# Side-chain substitutions in a minibinder against a DUF2059 domain-containing protein

The surface that this binder covers on its target, a DUF2059 domain-containing protein, is almost entirely helical. It mixes aromatic and aliphatic side chains with polar and charged ones, including several arginines.

Target sequence: MTGHVRGSRGTWQTCLALLACLSLDAMQPASAEEADDMALALVEQRNLGEGLAWLGYQVASRTATFAGIVQAVGKTEAQELVQKELQRLKPEYQAQWDRNLAAAYAHSFTAEELRSLNQGADSPSLGNRFRARNTQVSTDMKARSSELLGQFVSRALGNAEAALQH

Starting design, a 73-residue minibinder: MSLEELAKKGLLEEFLLIAWKVVPMGQFTKEEIKSSPKYKKMSEKEKKKVIKKLYKAMDKELEKEVKELVKRR

Computed backbone of the complex, before any changes:
């Protein structure tokens, strides 16, 4: 084990440590893998990642580029054009967005809690726990996904702006 | 208010956190609504209207939070 490998083409010692962790008994890796699996299932089952386009628009609509599009074609047309580009590009970003969101849930909830949510448990205590942890999940998701969102928005705006010139 | 104006006021990170918080709550609320017996009995036209109202509520919540954020400065 050595930290001097840290600055090269990857941390192969970190990879070996992860492999050693995977060689632990199935109970520990299965529990961590279960939380990840349950979180991804939750995101997919409840379509929690559908917010990508909404958030992309909230950011896009507050840019100078968007204001320029509004000046050129009016607010309604600018909104339609930018929303169209966000929807068109969304499939390129959705899978990674969903994985990042699932990771944020897996970090903030136990596998048991996630399993209960996947099974449709609607107890007040589970709903309240979800709401109580929303800030924690959202802060984690923002850290994981800010670059992804920026790329998504920038491309949508660039494509919308280019469409005006033709 | 533009992202540039928010940044000049030192509010960009607070705005982004607010927007990032609205998304998971909005999507969770959407699925709570869609799971309800009342929603399941609705026509497709009524279902679309309910979901549209939810997204409008998310828009309004964000605009409200942005206005309050700016007022505190």
């Amino acid at each position: 084990m050595t930290g001097h490998v840290r600055g090269s083409r990857g941390t192969w010692q970190t990879c070996l440590a992860l492999l050693a962790c995977l060689s632990l008994d199935a109970m520990q890796p299965a529990s961590a893998e279960e939380a990840d699996d349950m979180a991804l299932a939750l995101v997919e089952q409840r379509n929690l990642g559908e917010g990508l386009a909404w958030l992309g628009y909230q950011v896009a609509s507050r840019t100078a580029t968007f204001a320029g599009i509004v000046q050129a074609v009016g607010k309604t047309e600018a909104q339609e054009l930018v929303q169209k580009e966000l929807q068109r590009l969304k499939p390129e970003y959705q899978a990674q967005w969903d994985r990042n969101l699932a990771a944020a849930y897996a970090h903030s909830f136990t596998a048991e809690e996630l399993r209960s949510l996947n099974q449709g448990a609607d107890s007040p205590s589970l709903g309240n726990r979800f709401r109580a942890r929303n800030t924690q999940v959202s802060t984690d998701m923002k850290a994981r996904s800010s670059e992804l969102l920026g790329q998504f928005v920038s491309r949508a705006l660039g494509n919308a702006e280019a469409a005006l010139q033709h | 208010m533009s992202l540039e104006e928010l940044a000049k006021k030192g509010l960009l990170e607070e705005f982004l956190l607010i927007a990032w918080k609205v998304v998971p709550m909005g999507q969770f609320t959407k699925e709570e609504i869609k799971s309800s017996p009342k929603y399941k009995k609705m026509s497709e036209k009524e279902k679309k209207k309910v979901i549209k109202k939810l997204y409008k509520a998310m828009d309004k919540e964000l605009e409200k939070e942005v206005k309050e954020l700016v007022k505190r400065r």

The binder meets this surface mainly through its second helix, with further contacts from the first and fourth. All structures and outcomes here are computed, not measured in an assay. Each round applies its substitutions to the best design so far, called the current lead, and is judged against it.

## Round 1: Trp20→Tyr

Trp20, in the binder's second helix, lies in a largely hydrophobic pocket formed by target Leu55, Trp97, Met141, Lys142, Ser145 and Leu149. With tyrosine in its place, the design comes out ahead in the prediction and becomes the current lead.

The smaller ring keeps the hydrophobic partners and adds a hydrogen bond to target Ser145, while binder Leu17 gains contact with target Ser138. Tyrosine may fit the pocket more comfortably, or its hydroxyl may suit the polar serine.

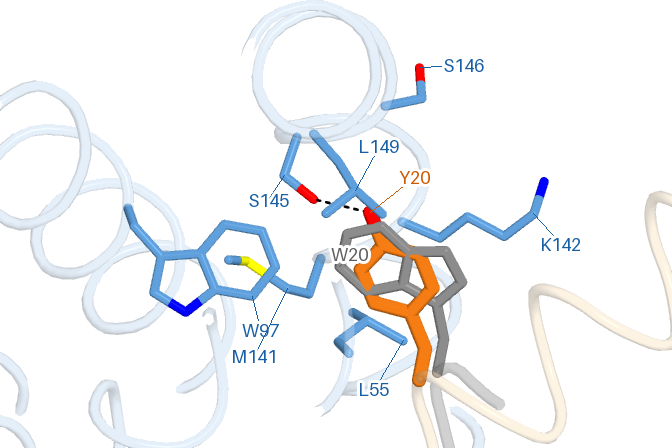
Trp20→Tyr, with the old side chain in gray, the new one in orange and target residues, including Leu55, Trp97, Met141 and Ser145, in blue. Throughout, dashed lines are the polar contacts of just the one model drawn; the description keeps to bonds found in a majority of the models.

## Round 2: Tyr20→Phe

Phenylalanine removes the hydroxyl from binder Tyr20, the hydrogen-bond partner of target Ser145. The modelled interaction is about as strong as before, and tyrosine stays. The bond to Ser145 disappears while the ring's packing survives, which suggests that the fit of a single aromatic ring matters more than the hydroxyl.

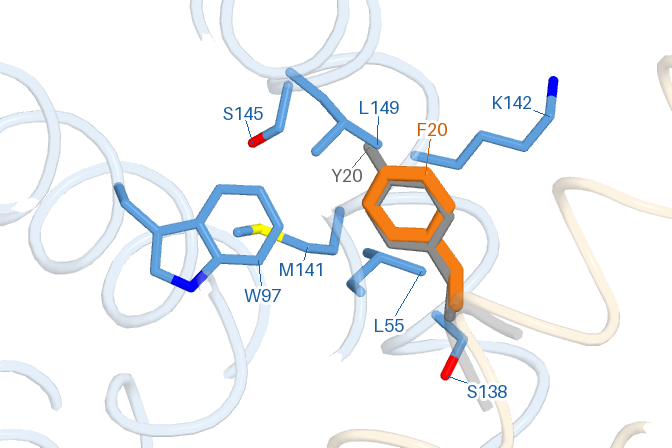
Tyr20→Phe among target Leu55, Trp97, Met141, Ser145 and Leu149.

## Round 3: Met1→Glu

Met1, in the loop at the binder's amino terminus, only grazes target Arg62. Changing it to glutamate makes no appreciable difference in silico, and the substitution is dropped. Glutamate is just as peripheral and forms no salt bridge, so its complementary charge probably goes unused.

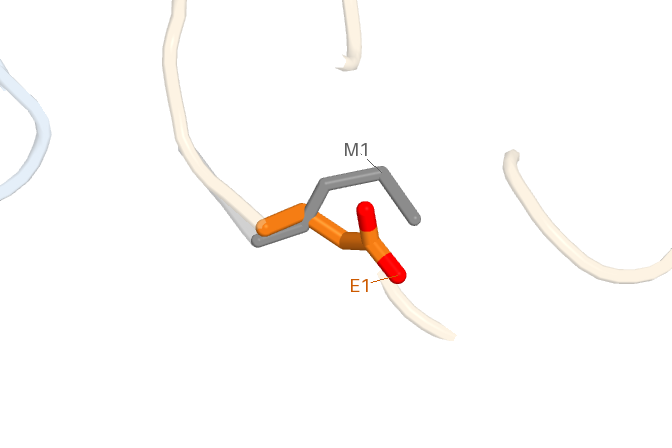
Met1→Glu, with no target residue near enough to be drawn.

## Round 4: Leu3→Tyr and Val23→Ala

In the binder's first helix, Leu3 rests against target Arg62 and shares a backbone hydrogen bond with it. In the second, Val23 covers target Gly51, Trp54 and Leu55. Replacing them with tyrosine and alanine, respectively, leaves the prediction level, and neither is kept.

Tyr3 retains the Arg62 contacts and reaches target Val59, whereas Ala23 touches only Trp54. Binder Glu31 also gains a hydrogen bond to target Asn47. Gains and losses may cancel, or neither substitution may matter much.

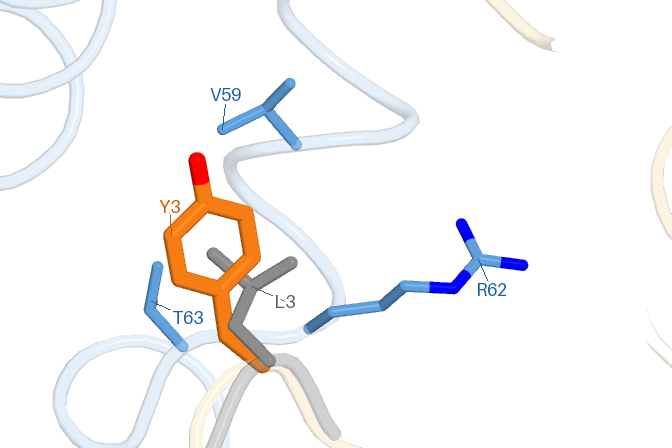
Leu3→Tyr beside target Val59, Arg62 and Thr63.

## Round 5: Phe15→Tyr

Phe15, in the binder's second helix, lies against target Arg62, and tyrosine adds a hydroxyl to its ring. The variant ties with the current lead in the prediction, so phenylalanine remains.

Tyr15 preserves the packing and forms hydrogen bonds to Arg62 and the backbone of target Gln58. Such bonds often just replace bonds to water, which could explain the lack of benefit.

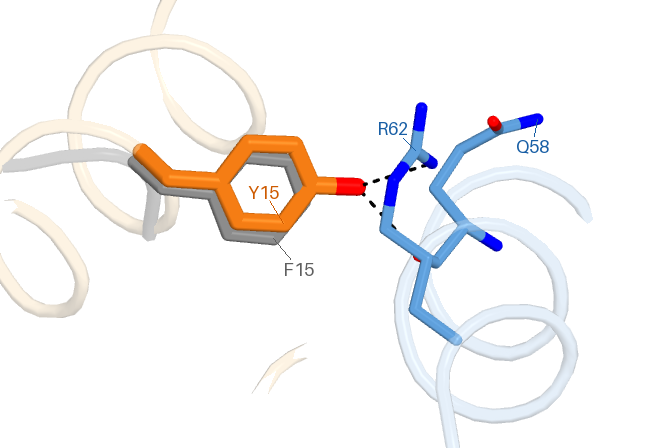
Phe15→Tyr with target Gln58 and Arg62.

## Round 6: Val22→Lys

Binder Val22, one of the second-helix residues touching target Trp54, becomes lysine. Predicted binding hardly moves, and valine is retained. Lys22 still contacts Trp54, plausibly through the hydrocarbon part of its side chain. A backbone hydrogen bond between binder Tyr20 and target Ser138 is lost without evident cost.

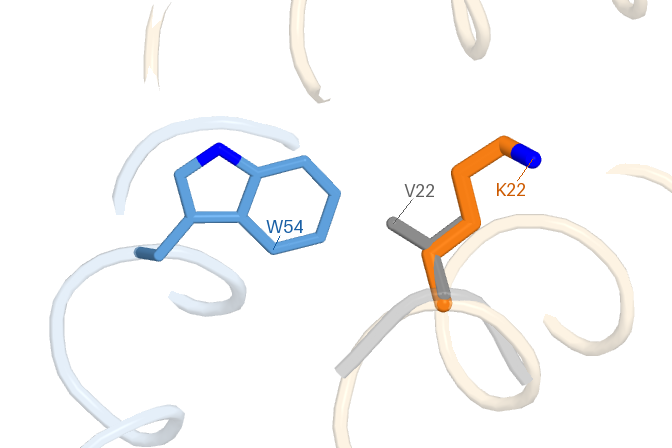
Val22→Lys next to target Trp54.

## Round 7: Tyr20→Glu and Phe28→Val

Two rings leave the binder's second helix: Tyr20 in the pocket becomes glutamate, and Phe28, which touches target Phe130, becomes valine. This design underperforms in silico and is discarded.

Glu20 keeps the hydrogen bond to target Ser145 but loses Trp97, Met141 and Leu149, while Val28 still reaches Phe130. An underfilled hydrophobic pocket holding a charge is a likely cause, although the smaller residue at position 28 may contribute.

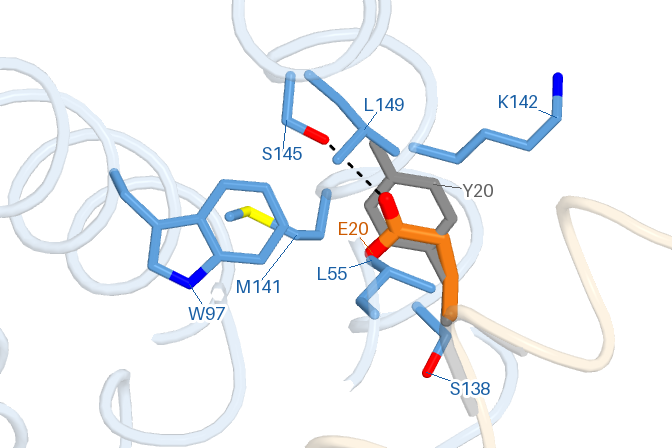
Tyr20→Glu with target Leu55, Trp97, Met141, Lys142, Ser145 and Leu149.

## Round 8: Val23→Glu

Glutamate replaces binder Val23 over target Gly51, Trp54 and Leu55. There is neither a predicted gain nor a loss, and the current lead stands. Glu23 gives up Leu55, keeps the other partners and forms a hydrogen bond to the Gly51 backbone. The site apparently does not require a hydrophobic side chain.

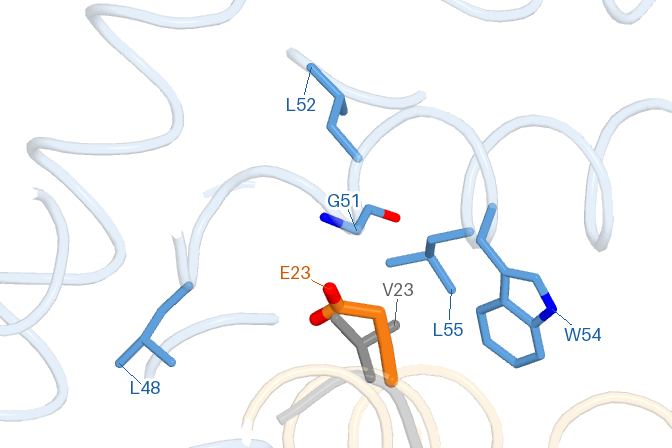
Val23→Glu near target Gly51, Trp54 and Leu55.

## Round 9: Phe15→Val

The ring of binder Phe15, which leans on target Arg62, gives way to a short, branched valine. The modelled interaction gets weaker, so Phe15 is kept.

Val15 has no stable contact with the target. Elsewhere, binder Met25 loses target Phe130, while binder Leu17 and Glu31 gain contacts with target Lys142 and Asn47, respectively. Since tyrosine is tolerated here, the position seems to need a ring's reach and the flat face it offers to arginine.

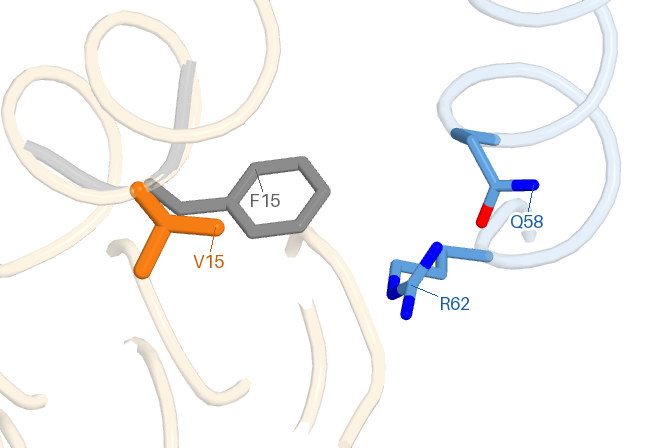
Phe15→Val with target Gln58 and Arg62.

## Round 10: Val22→Leu and Leu62→Ile

Binder Val22 touches target Trp54, and Leu62, in the binder's fourth helix, touches both Trp54 and Gln58. With leucine at 22 and isoleucine at 62, the design performs much like the current lead in silico and is set aside. Both residues keep their partners, suggesting that packing around Trp54 accepts modest changes in aliphatic shape.

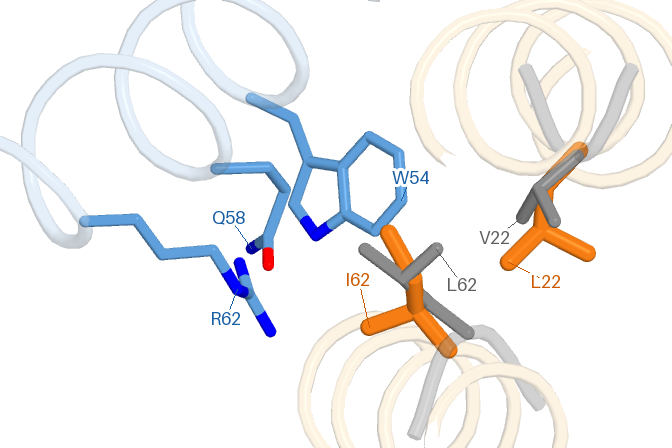
Val22→Leu and Leu62→Ile with target Trp54, Gln58 and Arg62.

## Round 11: Glu13→Asp

Glu13, in the binder's second helix, forms a salt bridge with target Lys142. Shortening it to aspartate leaves predicted binding essentially unchanged, and glutamate stays. The bridge persists, presumably because the flexible lysine can accommodate either length.

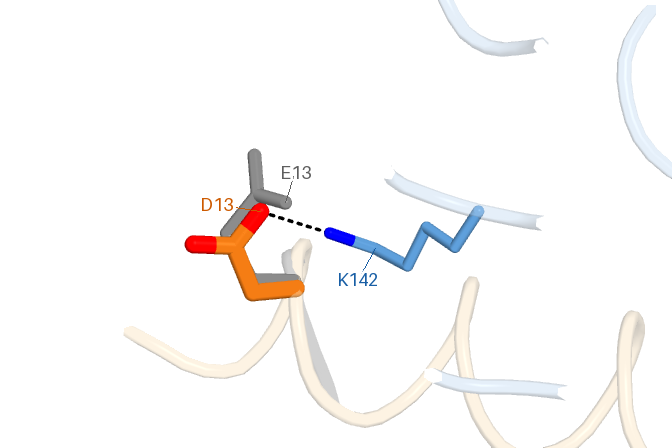
Glu13→Asp beside target Lys142.

## Round 12: Val23→Arg

Binder Val23, in contact with target Gly51, Trp54 and Leu55, now becomes arginine. The two designs are comparable in the prediction, so valine carries forward.

Arg23 trades the Leu55 contact for a salt bridge with target Glu50, and binder Leu17 shifts from target Ser138 to Lys142. Tolerance of either charge suggests that long side chains here can point their tips toward solvent.

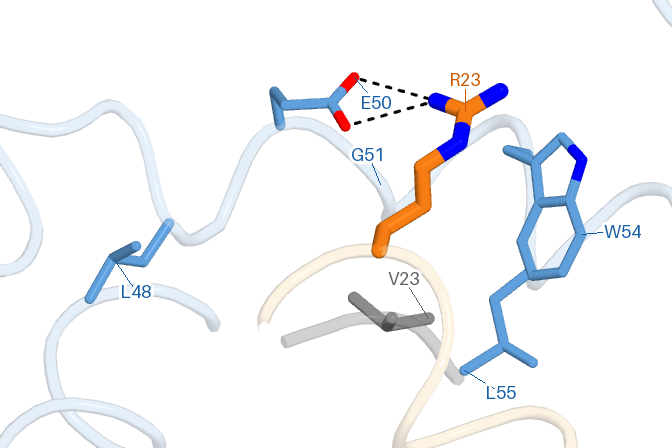
Val23→Arg with target Glu50, Gly51, Trp54 and Leu55.

## Round 13: Phe28→Tyr and Lys30→Glu

Binder Phe28, against target Phe130, acquires a hydroxyl, while nearby Lys30, which pairs with target Glu50, has its charge reversed. The modelled interaction holds steady, and neither substitution is adopted.

Tyr28 stays against Phe130, but Glu30 finds no lasting partner, and binder Met25 loses its Phe130 contact. The salt bridge therefore looks dispensable, unless the tyrosine compensates for its loss.

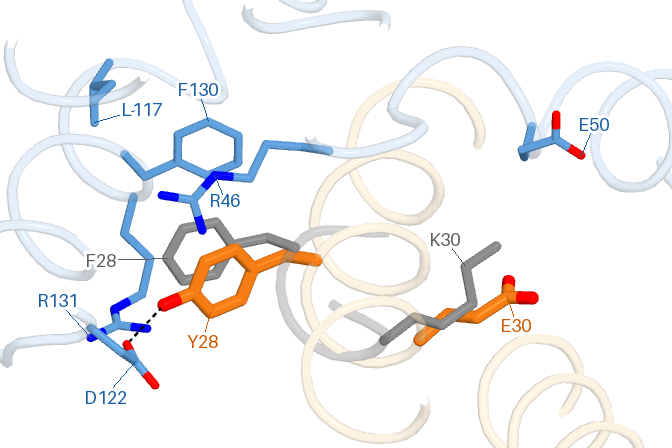
Phe28→Tyr and Lys30→Glu with target residues including Arg46, Glu50 and Phe130.

## Round 14: Tyr20→Met and Phe28→Gln

Methionine replaces binder Tyr20 in the pocket, and glutamine replaces Phe28 beside target Phe130. The result is a predicted loss, leaving the current lead in place.

Met20 loses target Trp97, Met141 and Leu149, along with the bond to Ser145. Gln28 keeps Phe130 and adds a hydrogen bond to target Arg46, while binder Met25 again loses Phe130. The resemblance to round 7 suggests that even an uncharged chain fills the pocket less well than a ring. Both rounds also remove Phe28, however, so neither isolates position 20.

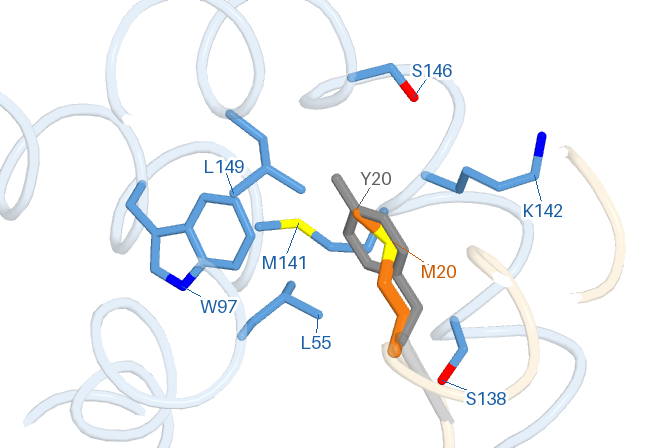
Tyr20→Met with target Leu55, Trp97, Met141, Lys142 and Leu149.

## Round 15: Met1→Trp and Leu3→Tyr

Tryptophan replaces binder Met1, at the fringe of target Arg62, and tyrosine replaces Leu3, which sits directly against that arginine. The pair comes out behind in the prediction and is not kept.

Trp1 remains marginal, Tyr3 again adds target Val59, and binder Glu4 gains contacts with target Thr63 and Ala64. These contacts do not explain the loss. Tyr3 also appears in the neutral round 4, which casts suspicion on Trp1, but neither is tested alone.

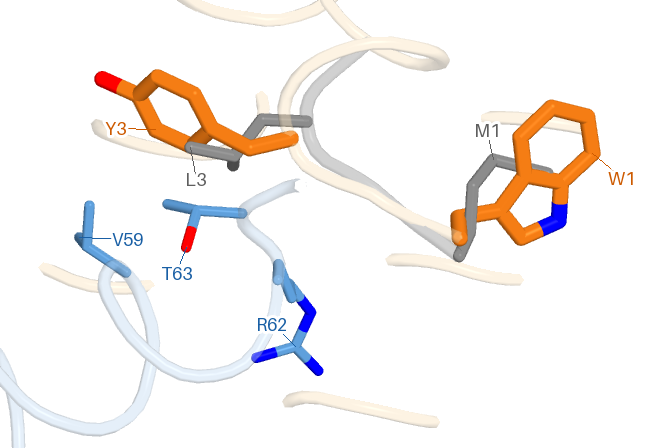
Met1→Trp and Leu3→Tyr with target Val59, Arg62 and Thr63.

## Round 16: Pro24→Ile and Glu31→Trp

In the binder's second helix, Pro24 only brushes target Tyr105, Phe130, Asn134 and Ser138, and Glu31 lies against target Arg46. They become isoleucine and tryptophan, respectively. The variant outperforms the current lead in silico and replaces it.

Ile24 nestles against target Leu101, Val137, Ser138 and Met141, while Trp31 maintains the Arg46 contact. Binder Tyr20 loses its backbone hydrogen bond to Ser138. Isoleucine plausibly fills unused hydrophobic space and restores the backbone amide hydrogen that proline denies a helix. Tryptophan may also offer the arginine a broader surface, so the credit belongs to the pair.

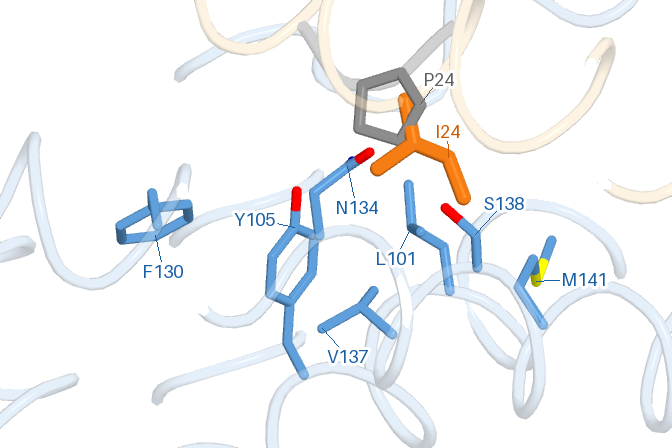
Pro24→Ile among target residues including Leu101, Val137, Ser138 and Met141.

## Round 17: Lys30→Ile

Isoleucine removes the charge of binder Lys30, the salt-bridge partner of target Glu50. Predicted binding is about the same, and lysine remains. Ile30 makes no persistent target contact, supporting the inference from round 13 that this bridge contributes little.

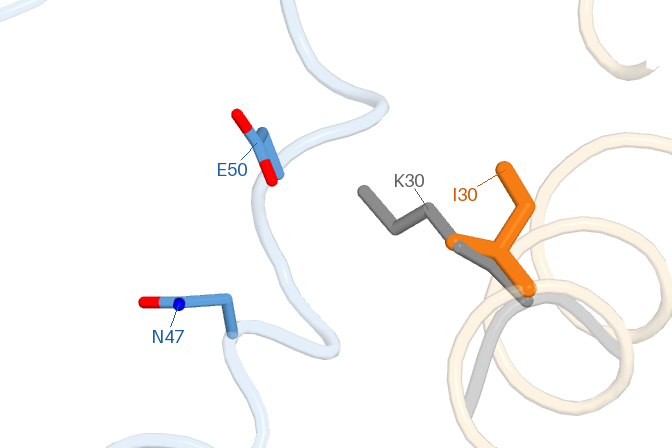
Lys30→Ile with target Asn47 and Glu50.

## The final design: Trp20→Tyr, Pro24→Ile and Glu31→Trp

The best design overall is that of round 16, which also carries Tyr20 from round 1. It comes out far ahead of the starting design in the prediction, and its interface is modelled with confidence.

Final sequence: MSLEELAKKGLLEEFLLIAYKVVIMGQFTKWEIKSSPKYKKMSEKEKKKVIKKLYKAMDKELEKEVKELVKRR

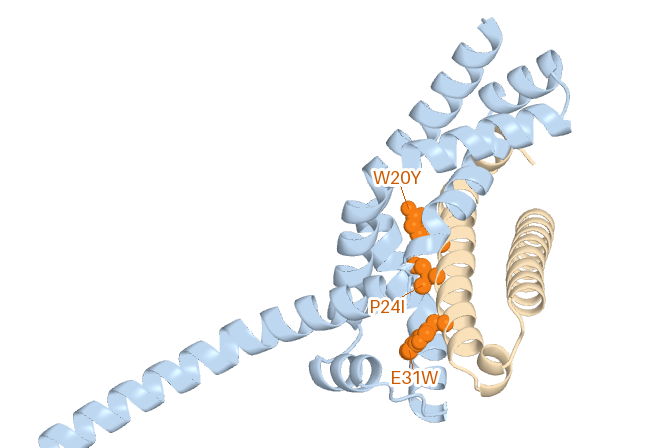
The final complex, with the target in pale blue, the binder in pale orange and the substituted side chains Tyr20, Ile24 and Trp31 as orange spheres.

## What this target wants from a binder

The predictions favor a second helix that fills the target's hydrophobic recesses. Binder position 20 does best with tyrosine or phenylalanine reaching target Trp97, Met141 and Leu149, and position 15 with either ring against target Arg62. Isoleucine at 24, facing target Leu101 and Val137, is favored together with tryptophan at 31 against target Arg46. A ring at 28 beside target Phe130 is the cautious choice, though its separate contribution is unresolved.

Around target Trp54, binder positions 22, 23 and 62 accept the substitutions tried, while binder Tyr55, Met58 and Asp59 make contacts whose importance is untested. Extra hydrogen bonds or salt bridges at 15 and 23 bring no predicted gain, and the bridge at 30 appears optional. The predictions argue against shrinking position 15 to valine, removing the rings at 20 and 28 together, and combining tryptophan at 1 with tyrosine at 3. On this surface, they favor well-fitted aromatic and aliphatic packing over additional polar contacts.